A glutamate on an exposed loop marks this site, offering a negative charge and hydrogen-bond acceptors beside the mixed polar and nonpolar face of a sheet. It belongs to the target, a YceI family protein from Litorimonas, and the binder is a nanobody. All structures and outcomes here are computed, so every statement about binding is a prediction from a modeled interface.

Target: MLDLRILSFSVFALCLTGCGQPQDLIQASAQDDTAEAKQETNWTVVKEESFIKFSAQQQGEEFEGEFTEFDAEILFYSDDLDVSKVTVKIPIQSADAGDSERNNTLPGKAWFSAKSYPVAIFRSDSIIETKEGAYSAIGSLSMKGTMRDIELPFSLSSSKESDGKVVMTGSMTLDRTHWNIGEDPWNTDEWVSRDIKLNVQITATPE

Starting nanobody: QVQLVESGGGLVQPGRSLRLSCAASGYTLGDYYTAWYRQAPGKQRELVASIGMFGRTNYADSVKGRFTISRDNGKNTVYLQMNSLKPEDTAVYYCNVGYKNYWGQGTQVTVSS

Modelled complex:
Amino acid sequence: MLDLRILSFSVFALCLTGCGQPQDLIQASAQDDTAEAKQETNWTVVKEESFIKFSAQQQGEEFEGEFTEFDAEILFYSDDLDVSKVTVKIPIQSADAGDSERNNTLPGKAWFSAKSYPVAIFRSDSIIETKEGAYSAIGSLSMKGTMRDIELPFSLSSSKESDGKVVMTGSMTLDRTHWNIGEDPWNTDEWVSRDIKLNVQITATPE
Amino acid sequence: QVQLVESGGGLVQPGRSLRLSCAASGYTLGDYYTAWYRQAPGKQRELVASIGMFGRTNYADSVKGRFTISRDNGKNTVYLQMNSLKPEDTAVYYCNVGYKNYWGQGTQVTVSS
């Protein structure tokens, strides 16, 4: 009788109490969460139609490179940017600067330190529309163990194939020394420019 | 250097299970797109399952509900759990990393009575 009444009381307390039952409040809360299933639009990166390119100057001569691997987690609501989010992961060892000397140097400790910090990560904090068809992704970029706030202006266009793909394009300039990329004595413009221009195209398809 | 080693293939009867493993060295699998492909004799290599850098999975229609791809970052290994195997699953299975950039040698799976 002891434990059965206690067990029945515990089940009763979960299922039934006269006024203001916690179950009703909890059930209402849980049902609101589940009943508010709006269509989330997740987007999948189409890698073969996407790129992350960079350019800089080495001793006054421009060079171009790219990160040949990256992925993005894209939650985008065209009618509600406040809940839209983007996270991009970029394996540093995928950097190809078009030259074997640069490719051997960039992963090194004084530069990207890829062994210690193998992935750069961008996380959006907000996505805003700055004018019709123009946006900014405001967030943080983590590279080489350092996180800095950045803003990436971008535009969206539809694929000409009417296949539901969206093409994002954006560009910006970063100062590499904000992430200590190119440590002393390389932390000036003398050898490699501090300004690094990024050109990004992300083609994505809805799921 | 990037090295991928598949294991776990073999000969099994229909309805049985196998678990394939792909162990990587030279980079961290969790930082890359990773997939299993298969190639039956005389056929084109086809995607079976994939897992992205954020853990999102995708499956060929022919294996949905029977196969599960997973990744263990601590062991730097990607797995393919293959349940309810059918004769048409007979193929060489390949591990792929970096969206078709790096391939293992393959492991044979044969499903026959």

Numbering is sequential along each chain, with no antibody scheme. The glutamate is target E69. Initially, binder Y32 in CDR1 lies against E69 and P91. In CDR2, M53 touches target E69, F70, D71, K89 and P91, while F54 covers D71, A72, E73, T87 and K89. In CDR3, Y99 meets target K47 and E48. This nanobody is the first working design, against which variants are compared until one replaces it.

The first variant changes G to A at position 26, D to T at 31 and G to L at 98, and ranks worse. Binder D31 had rested on target V119, G98 had grazed E69, and G26 had no steady partner. The variant has no reliable pose, so the contacts cannot explain the loss.

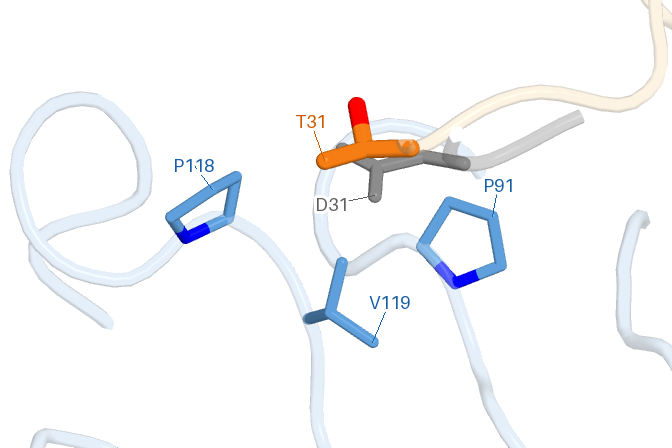
D to T at position 31 near target P91, P118 and V119, with the old side chain gray, the new one orange and target residues blue. The close-ups each come from a single predicted structure, whose polar contacts are dashed; the text follows the consensus of the predictions, so the two can differ.

Changing D to N at position 31 and G to H at 98 is expected to enhance affinity. Binder N31 keeps the contact with target V119, while H98 reaches K47 and hydrogen-bonds to E69. The pose shifts, bringing binder Y99 against target E69 and S94. Shedding a negative charge and adding a donor both plausibly suit this acidic site, though neither is isolated. This becomes the working design.

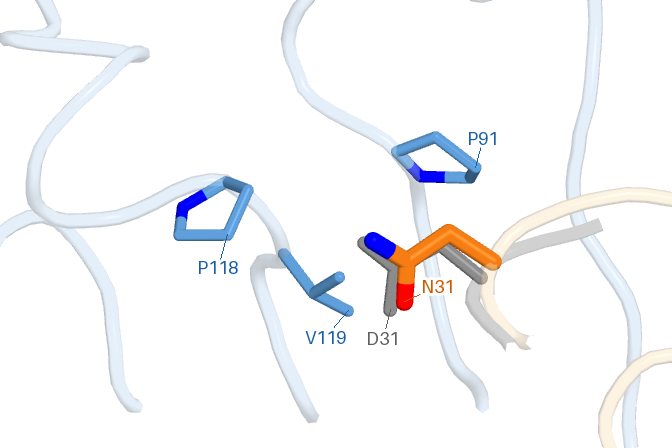
D to N at position 31, with target P91, P118 and V119.

With Y to D at position 33 and F to W at 54, the variant is far inferior by the score. Binder Y33 had leaned on target K47, and F54 on the strand surface around A72. No dependable pose emerges. Tryptophan may be too bulky, or aspartate unwelcome near target E69.

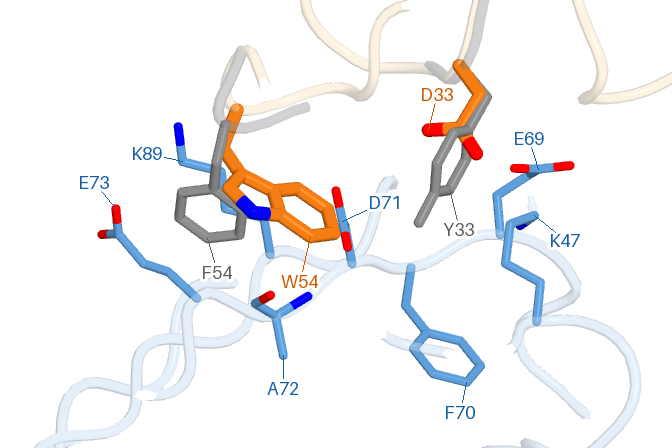
F to W at position 54 and Y to D at 33, overlaid on the earlier pose, with target K47, E69, D71 and A72.

F to H at position 54, alone, gives a large predicted loss. The model cannot place this variant with confidence. Although target D71, E73, T87 and K89 have polar tips, their carbon portions and A72 probably form a bed better suited to a phenyl ring than to a smaller, polar imidazole.

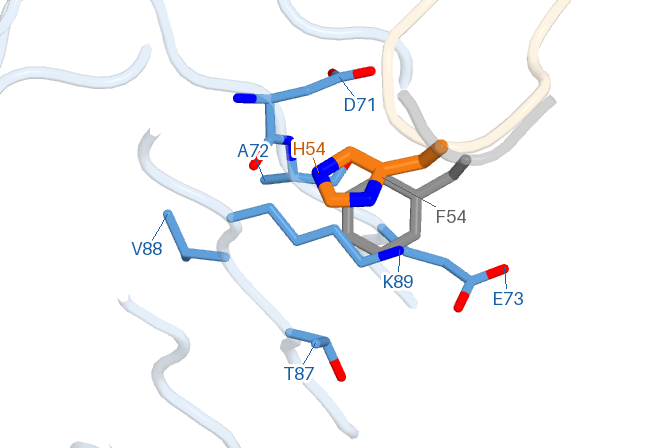
F to H at position 54, overlaid on the earlier pose, with target D71, A72, E73, T87 and K89.

N to R at position 101 ranks better. This CDR3 residue had no steady contact, and the arginine only brushes target T68. As the pose shifts, binder H98 hydrogen-bonds to T68 and meets S94, R56 settles against target N42, and Y99 gives up its packing with E69 and S94. The benefit may come from this rearrangement or from added positive charge near an acidic surface. R101 joins the working design.

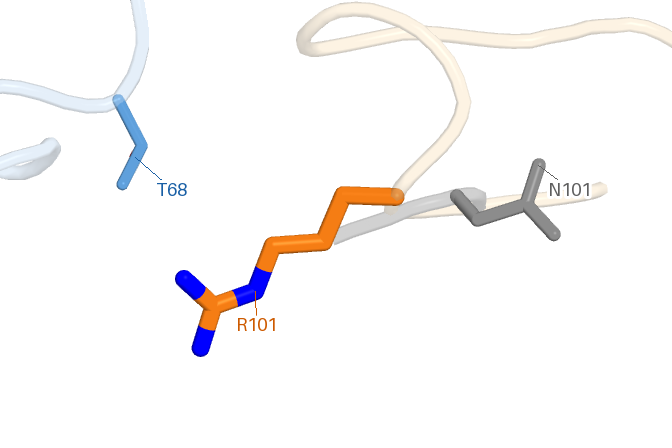
N to R at position 101, with target T68.

G to R at position 52 is expected to reduce affinity sharply. Where glycine hardly reached target D71, arginine forms a salt bridge with it and a hydrogen bond to the A72 backbone. But the pose moves: binder M53 loses its backbone hydrogen bond to D71, Y33 leaves target K47, and R56 stops packing against N42. In this setting, the salt bridge apparently costs more than it brings.

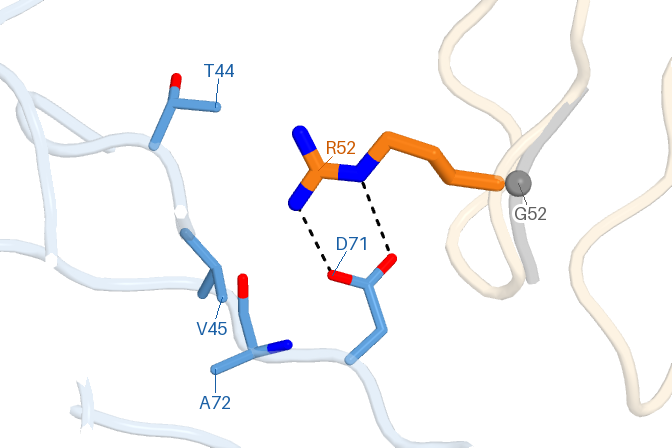
G to R at position 52, with the old binder overlaid on the new pose, near target T44, V45, D71 and A72.

Substituting Y to H at position 33 and M to T at 53 ranks far worse. Binder Y33's contact with target K47 and M53's broad reach from E69 to P91 are both at stake, and the resulting pose is uncertain. Short, branched threonine probably cannot span what methionine does, although the histidine may share the blame.

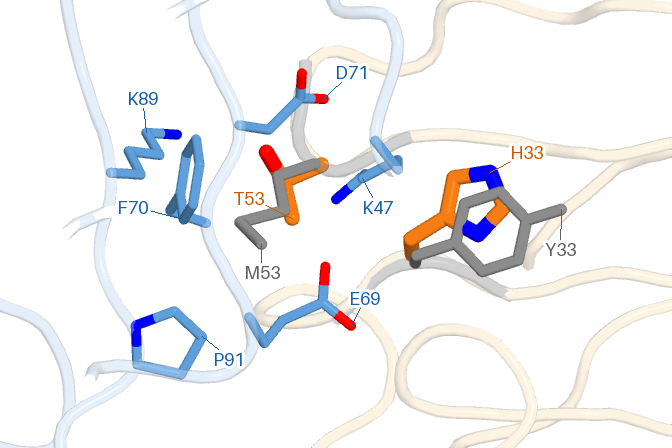
M to T at position 53 and Y to H at 33, overlaid on the earlier pose, with target K47, E69, D71, K89 and P91.

Y to L at position 32 with G to K at 52 brings a large predicted loss. The pair removes the ring lying against target E69 and P91 and puts a long cation beside D71. Without a trustworthy pose, lost packing and crowding remain possibilities only.

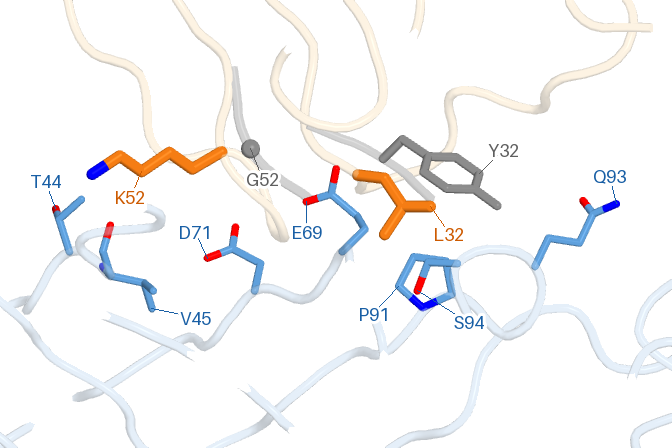
Y to L at position 32 and G to K at 52, overlaid on the earlier pose, with target E69, D71 and P91.

The next variant combines N to L at position 31, Y to G at 33 and Y to V at 99, and is far inferior by the score. Binder N31 had touched target V119, both tyrosines had met K47, and Y99 had hydrogen-bonded to E48 and, through its backbone, E69. No clear binding mode appears, perhaps because removing both rings leaves too little surface against the lysine.

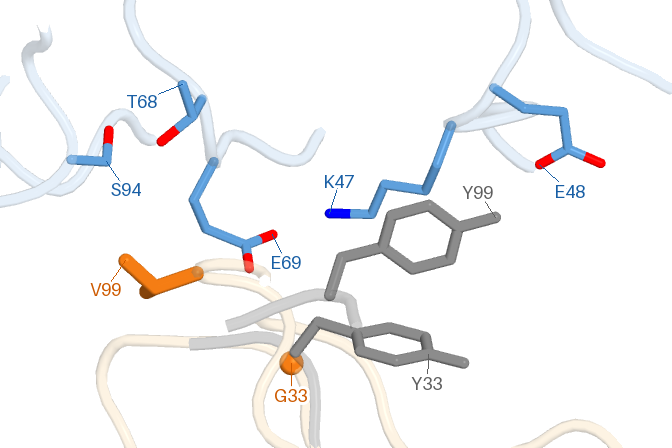
Y to V at position 99 and Y to G at 33, overlaid on the earlier pose, with target K47, E48 and E69.

N to D at position 31, Y to F at 32 and H to F at 98 together rank far worse. In a shifted pose, binder D31 loses target V119, and F32 trades E69 for P118 while keeping P91. F98 extends to target P91 and Q93 and bonds to T68 through its backbone, while R101 gains a bond to the A95 backbone. The new contacts do not explain the decline; restoring a negative charge and removing side-chain donors near E69 might.

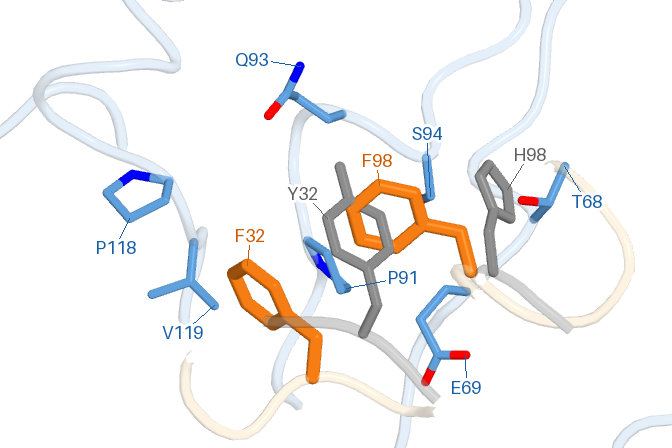
H to F at position 98 and Y to F at 32, with target T68, E69, P91, Q93 and P118.

For M to F at position 53 and R to L at 56, the predicted loss is large. The variant has no settled pose. A rigid ring may fit poorly where flexible methionine lay among target D71, K89 and P91, and leucine cannot reproduce a side-chain hydrogen bond to target N42.

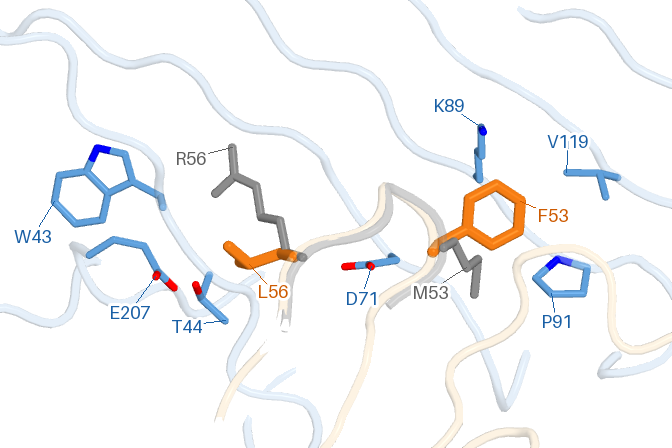
M to F at position 53 and R to L at 56, overlaid on the earlier pose, with target T44, D71, K89, P91 and E207.

H to S at position 98 is inferior by the score. Serine hydrogen-bonds to target E69 but gives up histidine's contacts with T68 and S94. The binder shifts, and E69 also gains a bond from the Y33 backbone and a salt bridge from R101. Meanwhile binder Y32, Y33 and R56 lose their packing with target E69, K47 and N42, respectively, which seems to outweigh the polar gains.

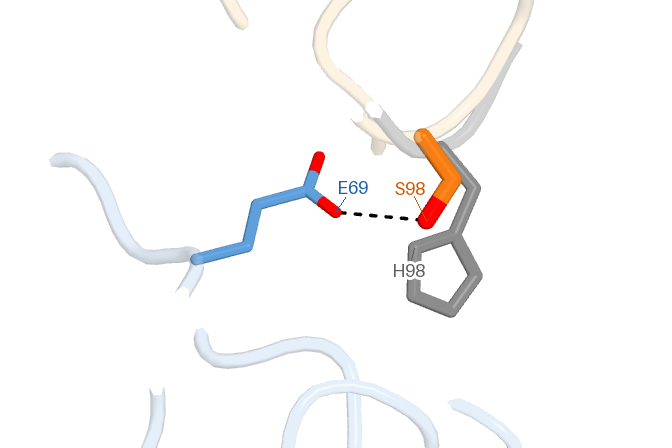
H to S at position 98, with the old binder overlaid on the new pose, near target E69.

G to L at position 26, Y to F at 33 and F to L at 54 are together expected to reduce affinity greatly. The original residues had skimmed target Q93, touched K47 and covered the patch around A72, respectively. The variant's placement is unresolved. Losing the flat ring at binder position 54 is a plausible cause, though it is not isolated here.

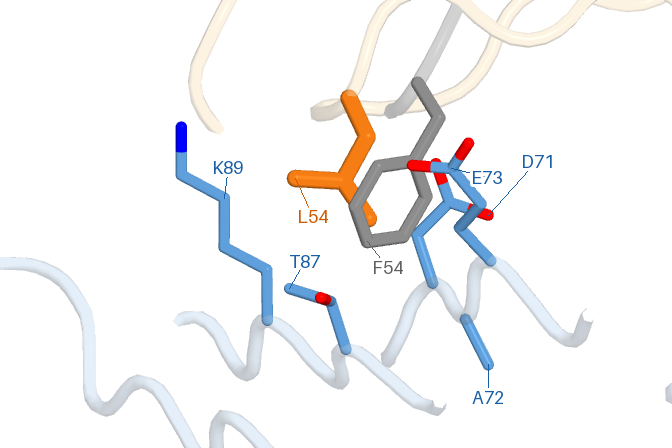
F to L at position 54, with target D71, A72, E73, T87 and K89.

Combining G to R at position 52, H to S at 98 and Y to W at 99 yields a predicted gain. Binder R52 forms a salt bridge with target D71 and now bonds to the V45 backbone. W99 keeps target K47 and drops tyrosine's bond to E48, while W99, S98 and the Y33 backbone all hydrogen-bond to E69. Binder N31 gains target P91. There are costs: M53 loses its backbone bond, Y33 and R56 lose packing, and R101 approaches the like-charged target K47. R52 and S98 each ranked worse alone, so their value evidently depends on context, but W99 is never tested alone and cannot take sole credit. All three enter the working design.

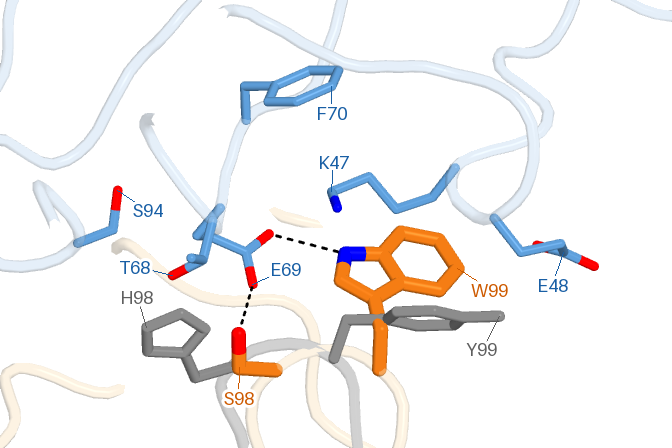
Y to W at position 99 and H to S at 98, with target K47, E48, T68 and E69.

R to N at position 52 with M to T at 53 ranks far worse, and no convincing pose remains. Asparagine cannot make arginine's salt bridge to target D71, and threonine again shortens the side chain that reached K89 and P91. Either could account for the loss.

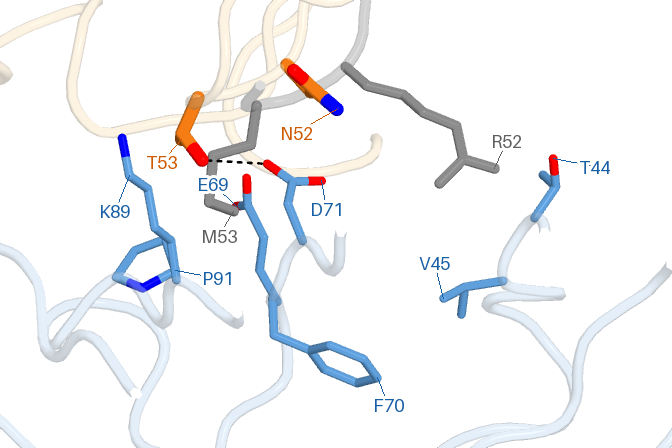
M to T at position 53 and R to N at 52, overlaid on the earlier pose, with target V45, D71, K89 and P91.

The best design overall carries N31, R52, S98, W99 and R101. It ranks far better than the starting nanobody, and its modeled interface is confident.

Final nanobody: QVQLVESGGGLVQPGRSLRLSCAASGYTLGNYYTAWYRQAPGKQRELVASIRMFGRTNYADSVKGRFTISRDNGKNTVYLQMNSLKPEDTAVYYCNVSWKRYWGQGTQVTVSS

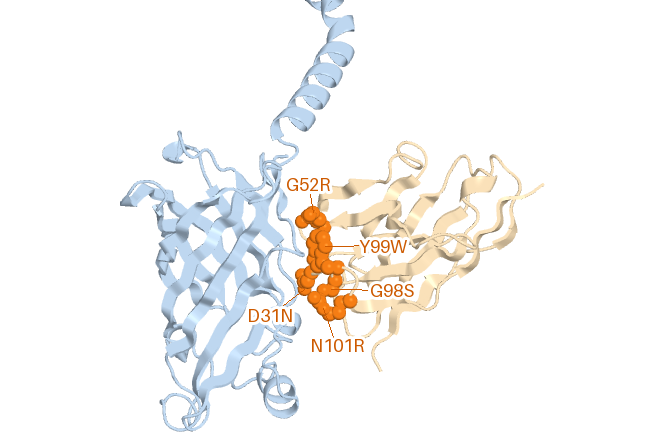
The whole final complex, with the target pale blue, the binder pale orange and side chains that differ from the start as orange spheres.

For this target, the predictions favor nonpolar cover on the strands and hydrogen-bond donors around E69. Binder F54 suits the patch around target A72, flexible M53 spans E69 to P91, and Y32 lies against E69 and P91, with neutral N31 beside P91 and V119. Target E69 takes bonds from binder S98, W99 and the Y33 backbone, while an aromatic ring at 99 rests on target K47. Binder R101 engages target T68, and R56 bonds to T41 and T44. Arginine at binder position 52 pairs with target D71, but is favored only alongside S98 and W99.

The predictions argue against histidine at binder position 54 and, less directly because the substitutions came in groups, against other replacements at 32, 33, 53 and 54. They also caution against adding a salt bridge or hydrogen bond in isolation when it displaces the surrounding packing.